# Substitutions in a minibinder against an Actinoplanes DUF4262 domain-containing protein

The binder covered a broad surface of its target, a DUF4262 domain-containing protein from Actinoplanes: a helix with its flanking loops, the edge of a strand, and a neighboring hydrophobic patch.

Target sequence: MPAPSGAPLSVSTEPGGPAMSDFFREQTEIIQQFGWAVVHVVPTDEEAADDVAPFAYTVGLTADSHPELIIAGLPPDLAHQLLNELAGRVHEEGARFRHGRRVTDLIVEQDVVLLNGSPTAELWPGAALARYGRRVRLQQLVWPDPGNRFPWQAGYSDADHAQPLIDAPPATMVRCGSPRGLAGPRGRRSVTRRGPIP

Starting binder, 77 residues: MAELSFEEFARRVRSGSYPDFEEIRRSLSREDRRRFISLLLREYRRNGPEAIRRSIELFRGSLFSLREHRRFFRGER

Predicted complex (target, then binder):
């Protein structure tokens, strides 16, 4: 269906034509002014009924030599807040987050774990790939269930939400987050400290 | 621009409305933004996405449907 014109847009996503060039221009201005932009991808009601999750990702952190951040399964307002907090630490404060990093100061009494990986068909950071191409690396902010557990942990509850994950090696997932006081090299370092700390 | 307290942000969330993201970052300390995020997550878990979703505005043209995102960036039909 041919679009009638590139006239001023009042809605987010009319395909084709001038809306796309306006999007890239505006995104460039946001990145220049703030250091990064956020793209939100939201399912229709029909898609959501079929368990398709919303997701959001940054565009700009590649220029800071950091992976773009992606989050899935949360409504846009909440996703935006979480992404902006960590993106701001990367861009404004020079923070760098390695795979498996547990971030304890984003949510009261709950944590976020960072997972490096590759895009999937569902979690595709298209605007970042369009801007930076093969330079894009991807890091997911994985948020917990109400019990502060993550999808790879025993007892994780996904009954209330779908949180698809980017493609990461299974062995690296097992080490992400905090296993329940696992023994071995890591448990050895914490064995005799003041006893258990919750 | 006027700064807003965390109490005002919390009141707006409970009423289904809150300020834009730039206002939040300018008005709240890091600790209060942490509390704000926690309030949003609590509301989402309790009341689902509708409790939050309609508060979002199309902020700087960054919101896509899945179909449109695929068309624009993956070349799908």
């Amino acid at each position: 269906m041919p679009a009638p014109s590139g006239a001023p847009l009042s809605v987010s996503t009319e395909p084709g034509g001038p809306a796309m060039s306006d999007f890239f221009r505006e995104q460039t201005e946001i990145i220049q002014q703030f250091g990064w932009a956020v793209v939100h991808v939201v399912p229709t009601d029909e898609e959501a009924a079929d368990d398709v999750a919303p997701f959001a990702y940054t565009v700009g952190l590649t220029a800071d030599s950091h992976p773009e951040l992606i989050i899935a399964g949360l409504p846009p307002d909440l996703a935006h807040q979480l992404l902006n907090e960590l993106a701001g630490r990367v861009h404004e404060e020079g923070a760098r987050f390695r795979h498996g990093r547990r971030v304890t100061d984003l949510i009261v009494e709950q944590d976020v774990v960072l997972l490096n990986g590759s895009p999937t068909a569902e979690l595709w950071p298209g605007a970042a790939l369009a801007r930076y191409g093969r330079r894009v690396r991807l890091q997911q902010l994985v948020w917990p269930d109400p019990g502060n557990r993550f999808p790879w942990q025993a007892g994780y509850s996904d009954a209330d939400h779908a949180q698809p994950l980017i493609d990461a090696p299974p062995a690296t997932m097992v080490r992400c987050g905090s296993p329940r006081g696992l023994a071995g090299p890591r448990g050895r370092r914490s064995v005799t400290r003041r006893g258990p700390i919750p | 621009m006027a700064e807003l307290s965390f109490e005002e942000f919390a009141r707006r969330v409970r009423s289904g409305s809150y300020p834009d993201f730039e206002e939040i970052r300018r008005s709240l300390s890091r600790e209060d933004r942490r509390r704000f995020i926690s309030l949003l997550l609590r509301e989402y878990r309790r009341n689902g996405p509708e409790a939050i979703r309609r508060s979002i505005e199309l902020f700087r043209g960054s919101l896509f449907s899945l179909r449109e995102h695929r068309r624009f960036f993956r070349g799908e039909r």

All structures were predicted, and the effect of each change was judged from the computed interface rather than measured. Each round began from the template, the best design so far.

At the start, binder helix 3 lay across target Leu78, Gln81 and Leu82 and reached the loop around target Val108. A binder loop paired with the backbone of target His40 and Val42, and binder helix 5 met target Met20, Phe23 and Trp124.

## Round 1: Arg34Lys, Ile52Val, Ser62Phe

Binder Arg34 lay along target Asp105 to Val108, Ile52 touched target Pro75, and Ser62 shared a backbone hydrogen bond with target His40. After these substitutions, predicted affinity was about the same, and the template stayed.

Lys34 and Val52 kept their contacts, as conservative replacements often do. Phe62 had no stable partner and the binder sat differently, suggesting that the Ser62 bond was dispensable.

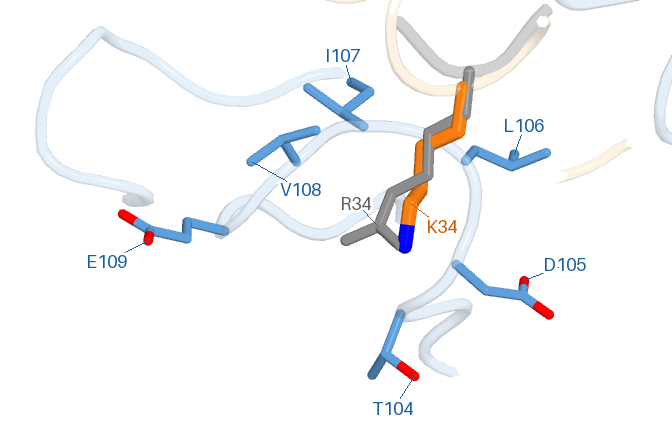
Arg34Lys beside target Thr104 to Glu109, with the old side chain gray, the new one orange and target residues blue. Throughout, dashed lines are the polar contacts of just the one model drawn; some don't hold up in repeat predictions, and the text doesn't count them.

## Round 2: Ile24Asp, Ser65Leu, Arg74Val

Binder Ile24 touched target Gln81, and Ser65 grazed target Val41 and Val42. Arg74 rested on target Trp124 and hydrogen-bonded to the target Ala121 backbone. The mutant was expected to bind much as the template did and was not kept.

None of the new residues held a contact. The binder shifted, and gains elsewhere, including a bond from Ser55 to target Asp77, may have compensated.

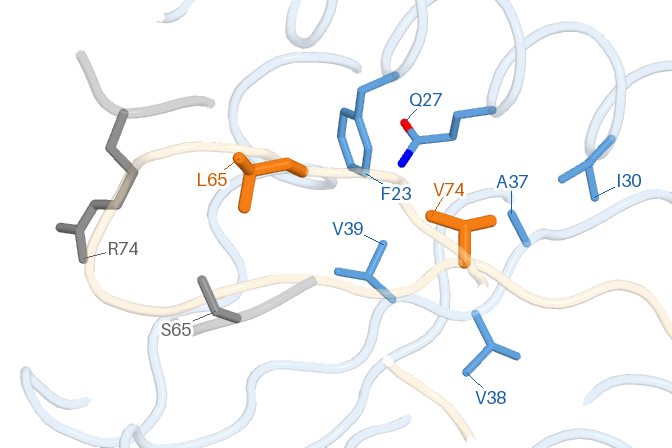
Arg74Val and Ser65Leu, with the old binder overlaid on the new pose and target Phe23, Gln27, Ile30 and Val39 drawn.

## Round 3: Arg33Ile, Arg60Tyr, Glu68Leu

Binder Arg33 formed a salt bridge with target Glu85, Arg60 touched target Ile30 and Phe34, and Glu68 touched target Thr13. These changes were predicted to leave the binder far less able to bind and were discarded.

Ile33 still met target Glu85 but could not pair with its charge, Tyr60 only brushed target Gln81, and Leu68 lost contact. The binder also shifted. The missing salt bridge was a plausible cause, though it was not isolated.

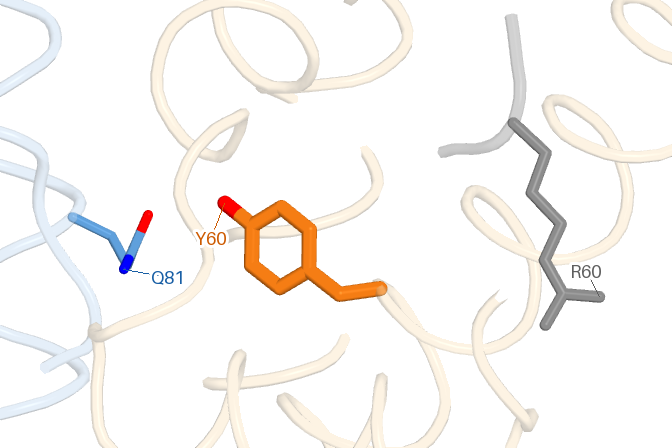
Arg60Tyr near target Gln81, with the old binder overlaid on the new pose.

## Round 4: Ile24Leu, Gly61Asn, Ser62Phe

Binder Ile24 touched target Gln81, Gly61 had no regular partner, and Ser62 paired with the target His40 backbone. After the substitutions, computed affinity was lower, so the template remained.

No new side chain engaged the target, and in the shifted complex Arg60 left target Ile30 and Phe34. Since Ser62Phe had been tolerated before, losing a flexible loop glycine may have contributed.

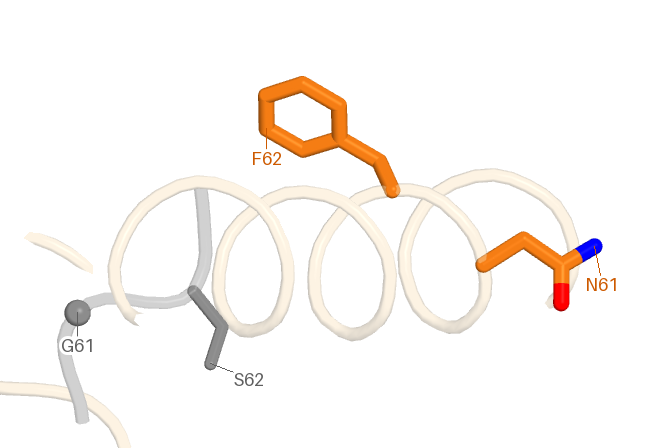
Ser62Phe and Gly61Asn, with the old binder overlaid on the new pose and no target residue near enough to draw.

## Round 5: Glu22Met, Ile24Val, Arg74Leu

Binder Glu22 lay against target Phe34, Ile24 against target Gln81, and Arg74 against target Trp124 while bonding to target Ala121. The mutant was predicted to bind more avidly and became the template.

Leu74 stayed on target Trp124, Val24 grazed target Gln81, and Met22 had no lasting contact. Elsewhere, Tyr44 gained target Trp143 and Ser55 gained target Pro75. Leucine may have suited the nonpolar indole face, but no single substitution could be credited.

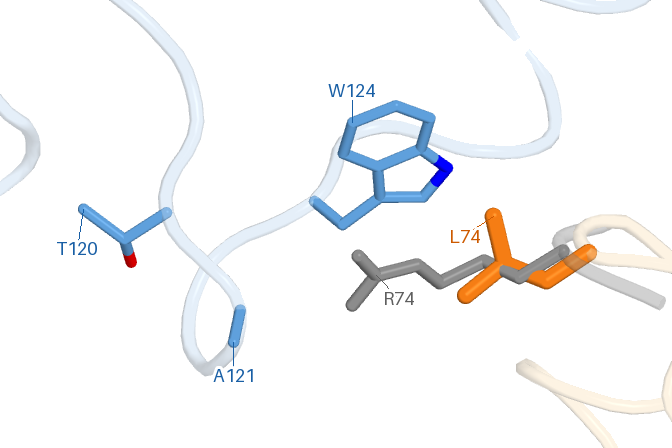
Arg74Leu with target Thr120, Ala121 and Trp124.

## Round 6: Arg34His, His69Ile, Arg77His

Binder Arg34 lined target Asp105 to Val108, and Arg77 had no partner. His69 sat among target Val41, Tyr57 and Trp124, hydrogen-bonding to the tyrosine. The variant was modelled as less able to bind and was dropped.

His34 bonded to target Arg89 and Asp105 but covered less of the loop. Ile69 retained only target Val41, and Leu66 lost its backbone bond to target Val42. A looser hold by helix 5 was a likely contributor.

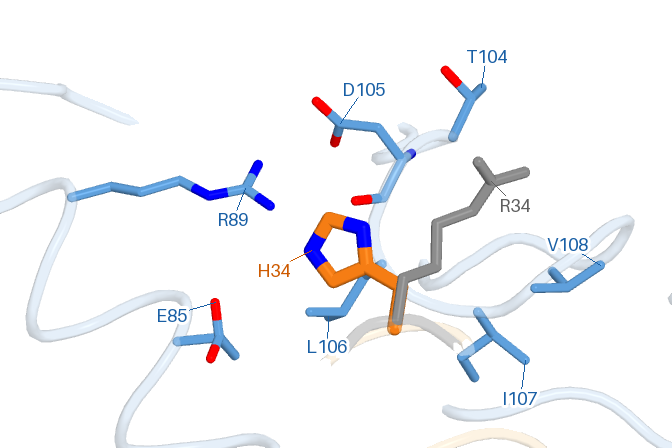
Arg34His with target Glu85, Arg89 and Thr104 to Val108.

## Round 7: Ile37Tyr, Leu63Phe, Phe72Tyr

Binder Ile37 touched target Gln81 and Leu82; Leu63, target His40, Val42 and Pro76; and Phe72, target Thr13 and Met20. After the substitutions, modelled affinity was essentially unchanged, and the template stood.

Tyr37 added a hydrogen bond to target Glu85, Phe63 reached target Pro8, and Tyr72 met target Pro15 and Met20. Larger rings apparently fitted without net benefit.

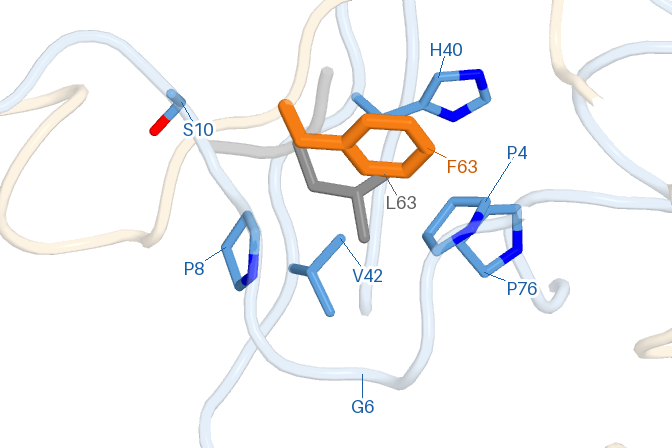
Leu63Phe with target Pro8, His40, Val42 and Pro76.

## Round 8: Arg45Lys, Arg53His, Leu66Asn

Binder Arg45 hydrogen-bonded to target Gln110 and the backbone of target Pro144 and Asp145. Arg53 made a salt bridge with target Asp45, and Leu66 nestled among target Val41, Val42, Pro43 and Val52. The mutant was expected to bind far less avidly than the template and was rejected.

Lys45 and His53 lost contact, while Asn66 kept the backbone bond to target Val42 but little hydrophobic packing. Lysine cannot reproduce arginine's spread of hydrogen-bond donors, though any of these losses could have mattered.

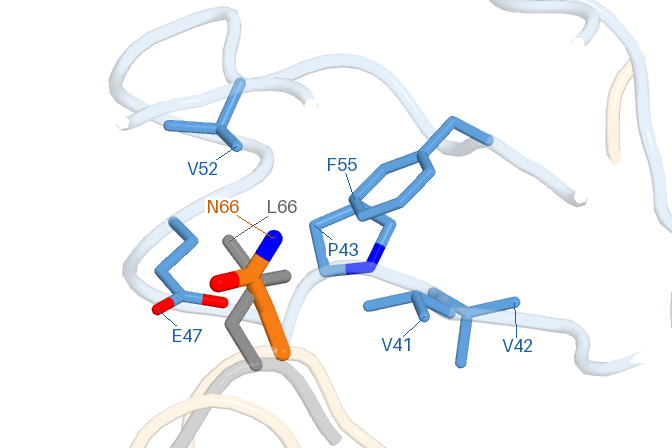
Leu66Asn with target Val41, Val42, Pro43, Glu47 and Val52.

## Round 9: Arg34Lys, Arg45Leu, Ile56Trp

Binder Arg34 lined target Asp105 to Val108, Arg45 bonded to target Gln110, Pro144 and Asp145, and Ile56 touched target Val42 and Pro76. The changes were predicted to leave the binder less able to bind and were not retained.

Lys34 kept its contacts, Leu45 touched target Pro146 and His161 without hydrogen bonds, and Trp56 held only target Val42. As in round 8, losing the Arg45 network probably hurt.

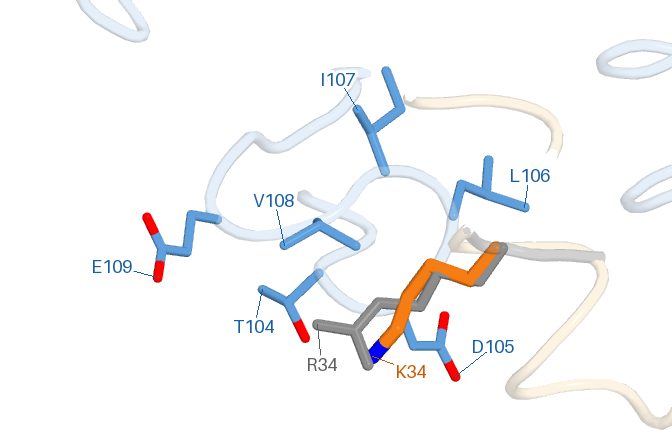
Arg34Lys with target Thr104 to Glu109.

## Round 10: Phe21Pro, Phe36Tyr, Leu63Val

Binder Phe21 covered target His80, Gln81 and Asn84, Phe36 touched target Gln81, and Leu63 met target His40, Val42 and Pro76. After the substitutions, predicted affinity was higher, and this design became the template.

Pro21 touched only target His80, Tyr36 stayed on target Gln81, and the Val63 backbone bonded to target Thr13. Binder Arg25 gained a salt bridge with target Glu85 and a bond to the target Asn84 backbone. These polar links may have produced the gain, which belonged to the set as a whole.

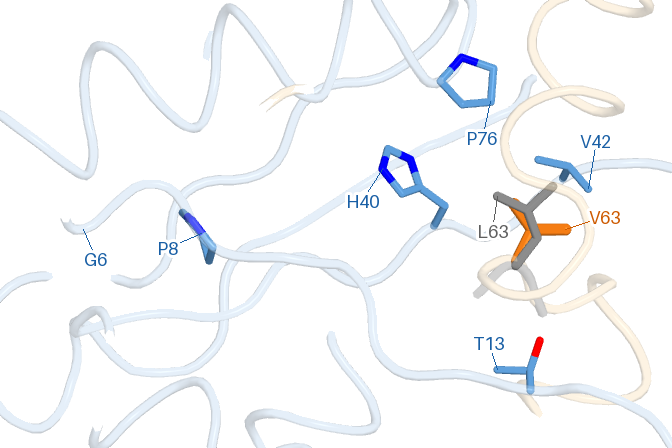
Leu63Val with target Thr13, His40, Val42 and Pro76.

## Round 11: Tyr44Phe, Ser62Leu, Phe72Leu

Binder Tyr44 bonded to the target Gly73 backbone and lay against target Leu74, Pro75, Trp143 and His161. Ser62 skimmed the target's N-terminal segment, and Phe72 touched target Met20 and Phe23. The mutant was expected to bind about as well as the template, which stayed.

Phe44 kept the packing without the bond, suggesting that the hydroxyl added little. Leu62 remained peripheral, and Leu72 retained target Met20.

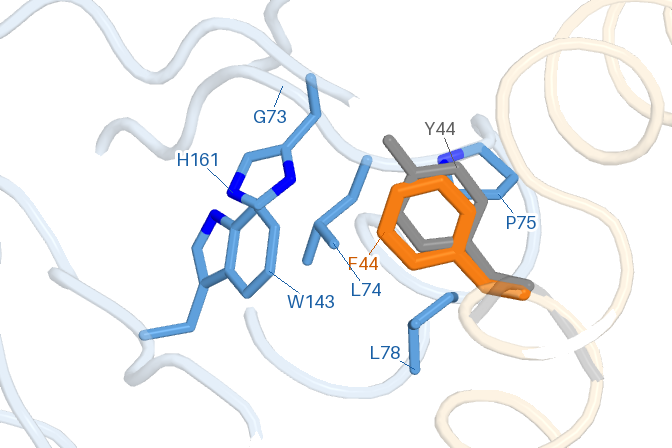
Tyr44Phe with target Gly73, Leu74, Pro75, Trp143 and His161.

## Round 12: Ser38Arg, Tyr44Phe, Phe72Leu

Binder Ser38 bonded to the target Val108 backbone, Tyr44 bonded to target Gly73, and Phe72 touched target Met20 and Phe23. The variant was modelled as about equally able to bind and was not adopted.

Arg38 touched target Val108 without the bond, Phe44 packed as before, and Leu72 met target Pro15 and Met20. Neither hydroxyl seemed essential.

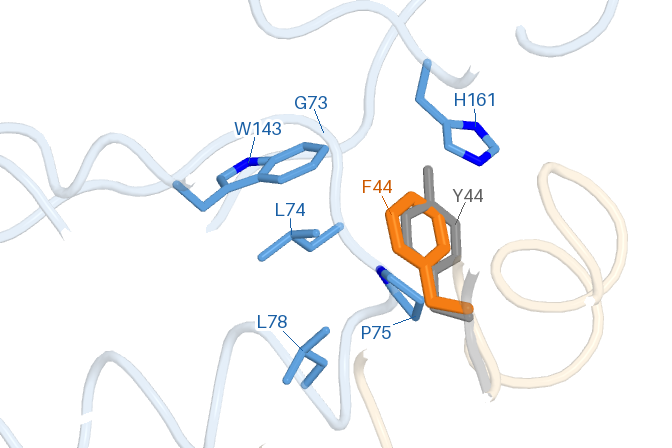
Tyr44Phe amid target Gly73 to Pro75, Leu78, Trp143 and His161.

## Round 13: Leu41Ile, Ser65Leu, His69Tyr

Binder Leu41 touched target Leu78 and Ile107, Ser65 grazed target Val41 and Val42, and His69 bonded to target Tyr57. After the substitutions, computed affinity was about level, and the template remained.

Ile41 kept both partners, and Leu65 stayed marginal. Tyr69 preserved the bond and added others to the backbone of target Trp124 and Gly126. Leu66 lost much of its packing, perhaps offsetting that gain.

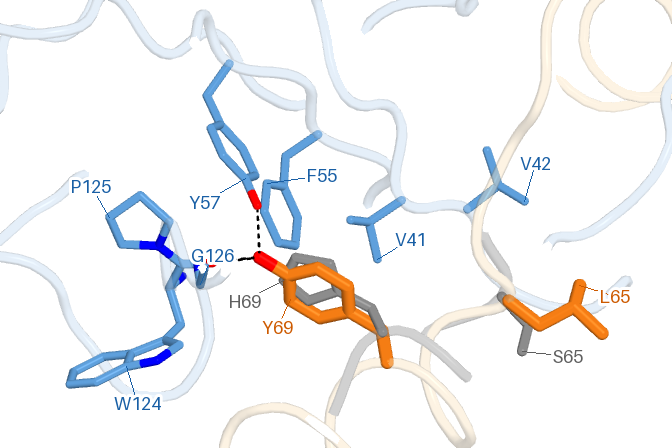
His69Tyr and Ser65Leu with target Val41, Val42, Phe55, Tyr57 and Trp124.

## Round 14: Tyr44Met, Val63Thr, Leu74Trp

Binder Tyr44 occupied the site around target Pro75 and Trp143, Val63 touched target His40 and Val42, and Leu74 rested on target Trp124. The mutant was predicted to bind much like the template and was set aside.

Met44 and Thr63 kept those partners, although the bonds to target Gly73 and Thr13 disappeared. Trp74 added target Ala121. These sites seemed to accept varied shapes.

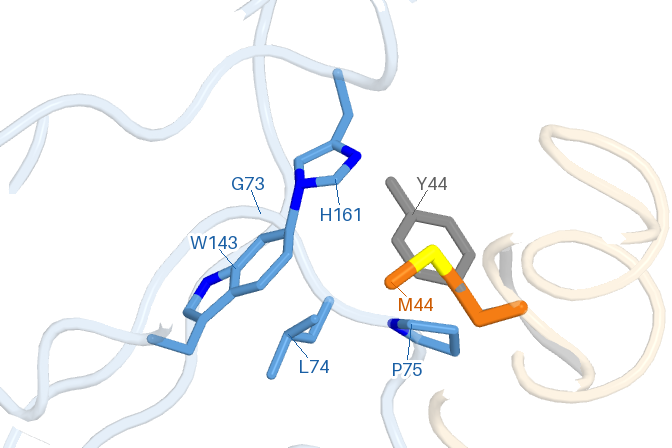
Tyr44Met with target Gly73 to Pro75, Trp143 and His161.

## Round 15: Met22Phe, Phe59Tyr, His69Ile

Binder Met22 now touched target Phe34, Phe59 lay on target Pro76 and Asp77, and His69 bonded to target Tyr57. The changes were expected to leave the binder less able to bind and were discarded.

Phe22 moved to target Pro4 and Ser5, and Tyr59 gained a bond to target His80. Ile69 again held only target Val41, while Leu66 lost packing. The parallel with round 6 implicated His69Ile, though it was never tested alone.

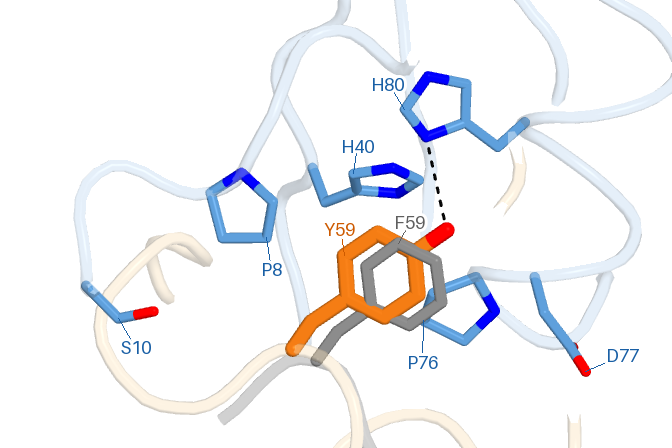
Phe59Tyr with target His40, Pro76, Asp77 and His80.

## Round 16: Ser38Glu, Ile56Ala, Val63Leu

Binder Ser38 bonded to target Val108, Ile56 touched target Val42 and Pro76, and the Val63 backbone bonded to target Thr13. After the substitutions, predicted affinity was about the same, and the template stayed.

Glu38 and Leu63 kept their packing without those bonds, and Ala56 made only glancing contact. New backbone bonds from Leu66 and Arg67 to target Glu47 may have compensated. The neutral return to Leu63 suggested that valine alone did not explain round 10.

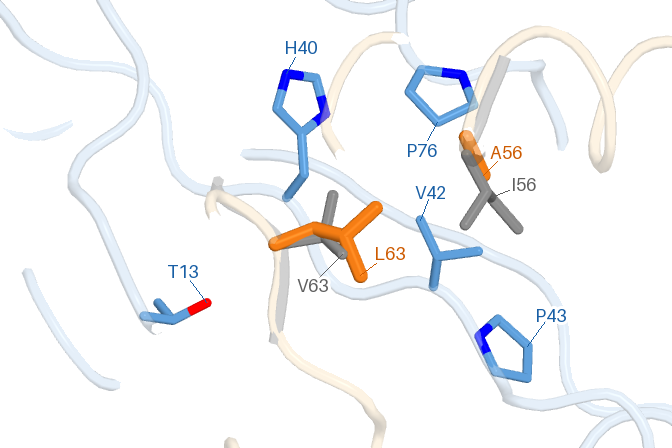
Val63Leu and Ile56Ala with target Thr13, His40, Val42, Pro43 and Pro76.

## The final design and what the predictions favored

The best design came from round 10 and carried Phe21Pro, Glu22Met, Ile24Val, Phe36Tyr, Leu63Val and Arg74Leu. It was predicted to bind far better than the start, with a confidently modelled interface.

Final sequence: MAELSFEEFARRVRSGSYPDPMEVRRSLSREDRRRYISLLLREYRRNGPEAIRRSIELFRGSVFSLREHRRFFLGER

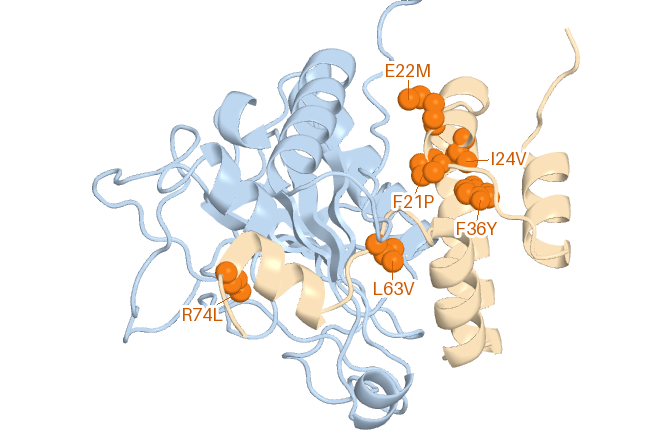
The final complex, with the target pale blue, the binder pale orange and side chains that differ from the start as orange spheres.

The predictions favored arginine at binder position 45, bonding to target Gln110, Pro144 and Asp145, and a hydrogen-bonding ring, histidine or tyrosine, at 69 beside target Tyr57. They also favored leucine at 66 against target Val41 to Pro43, and arginines at 25 and 33 near target Glu85. Because substitutions came in groups, these assignments remained inferences. Binder Phe64 and Phe73 lay against the strand edge and hydrophobic patch but were never varied.

Binder positions 44, 72 and 74 accepted several hydrophobic side chains, and 38 and 63 were permissive. Extra hydrogen bonds did not reliably help. The predictions disfavored designs that replaced Arg45, even with lysine, put isoleucine at 69, made 66 polar, or gave up the salt bridges at 33 or 53 or the loop glycine at 61.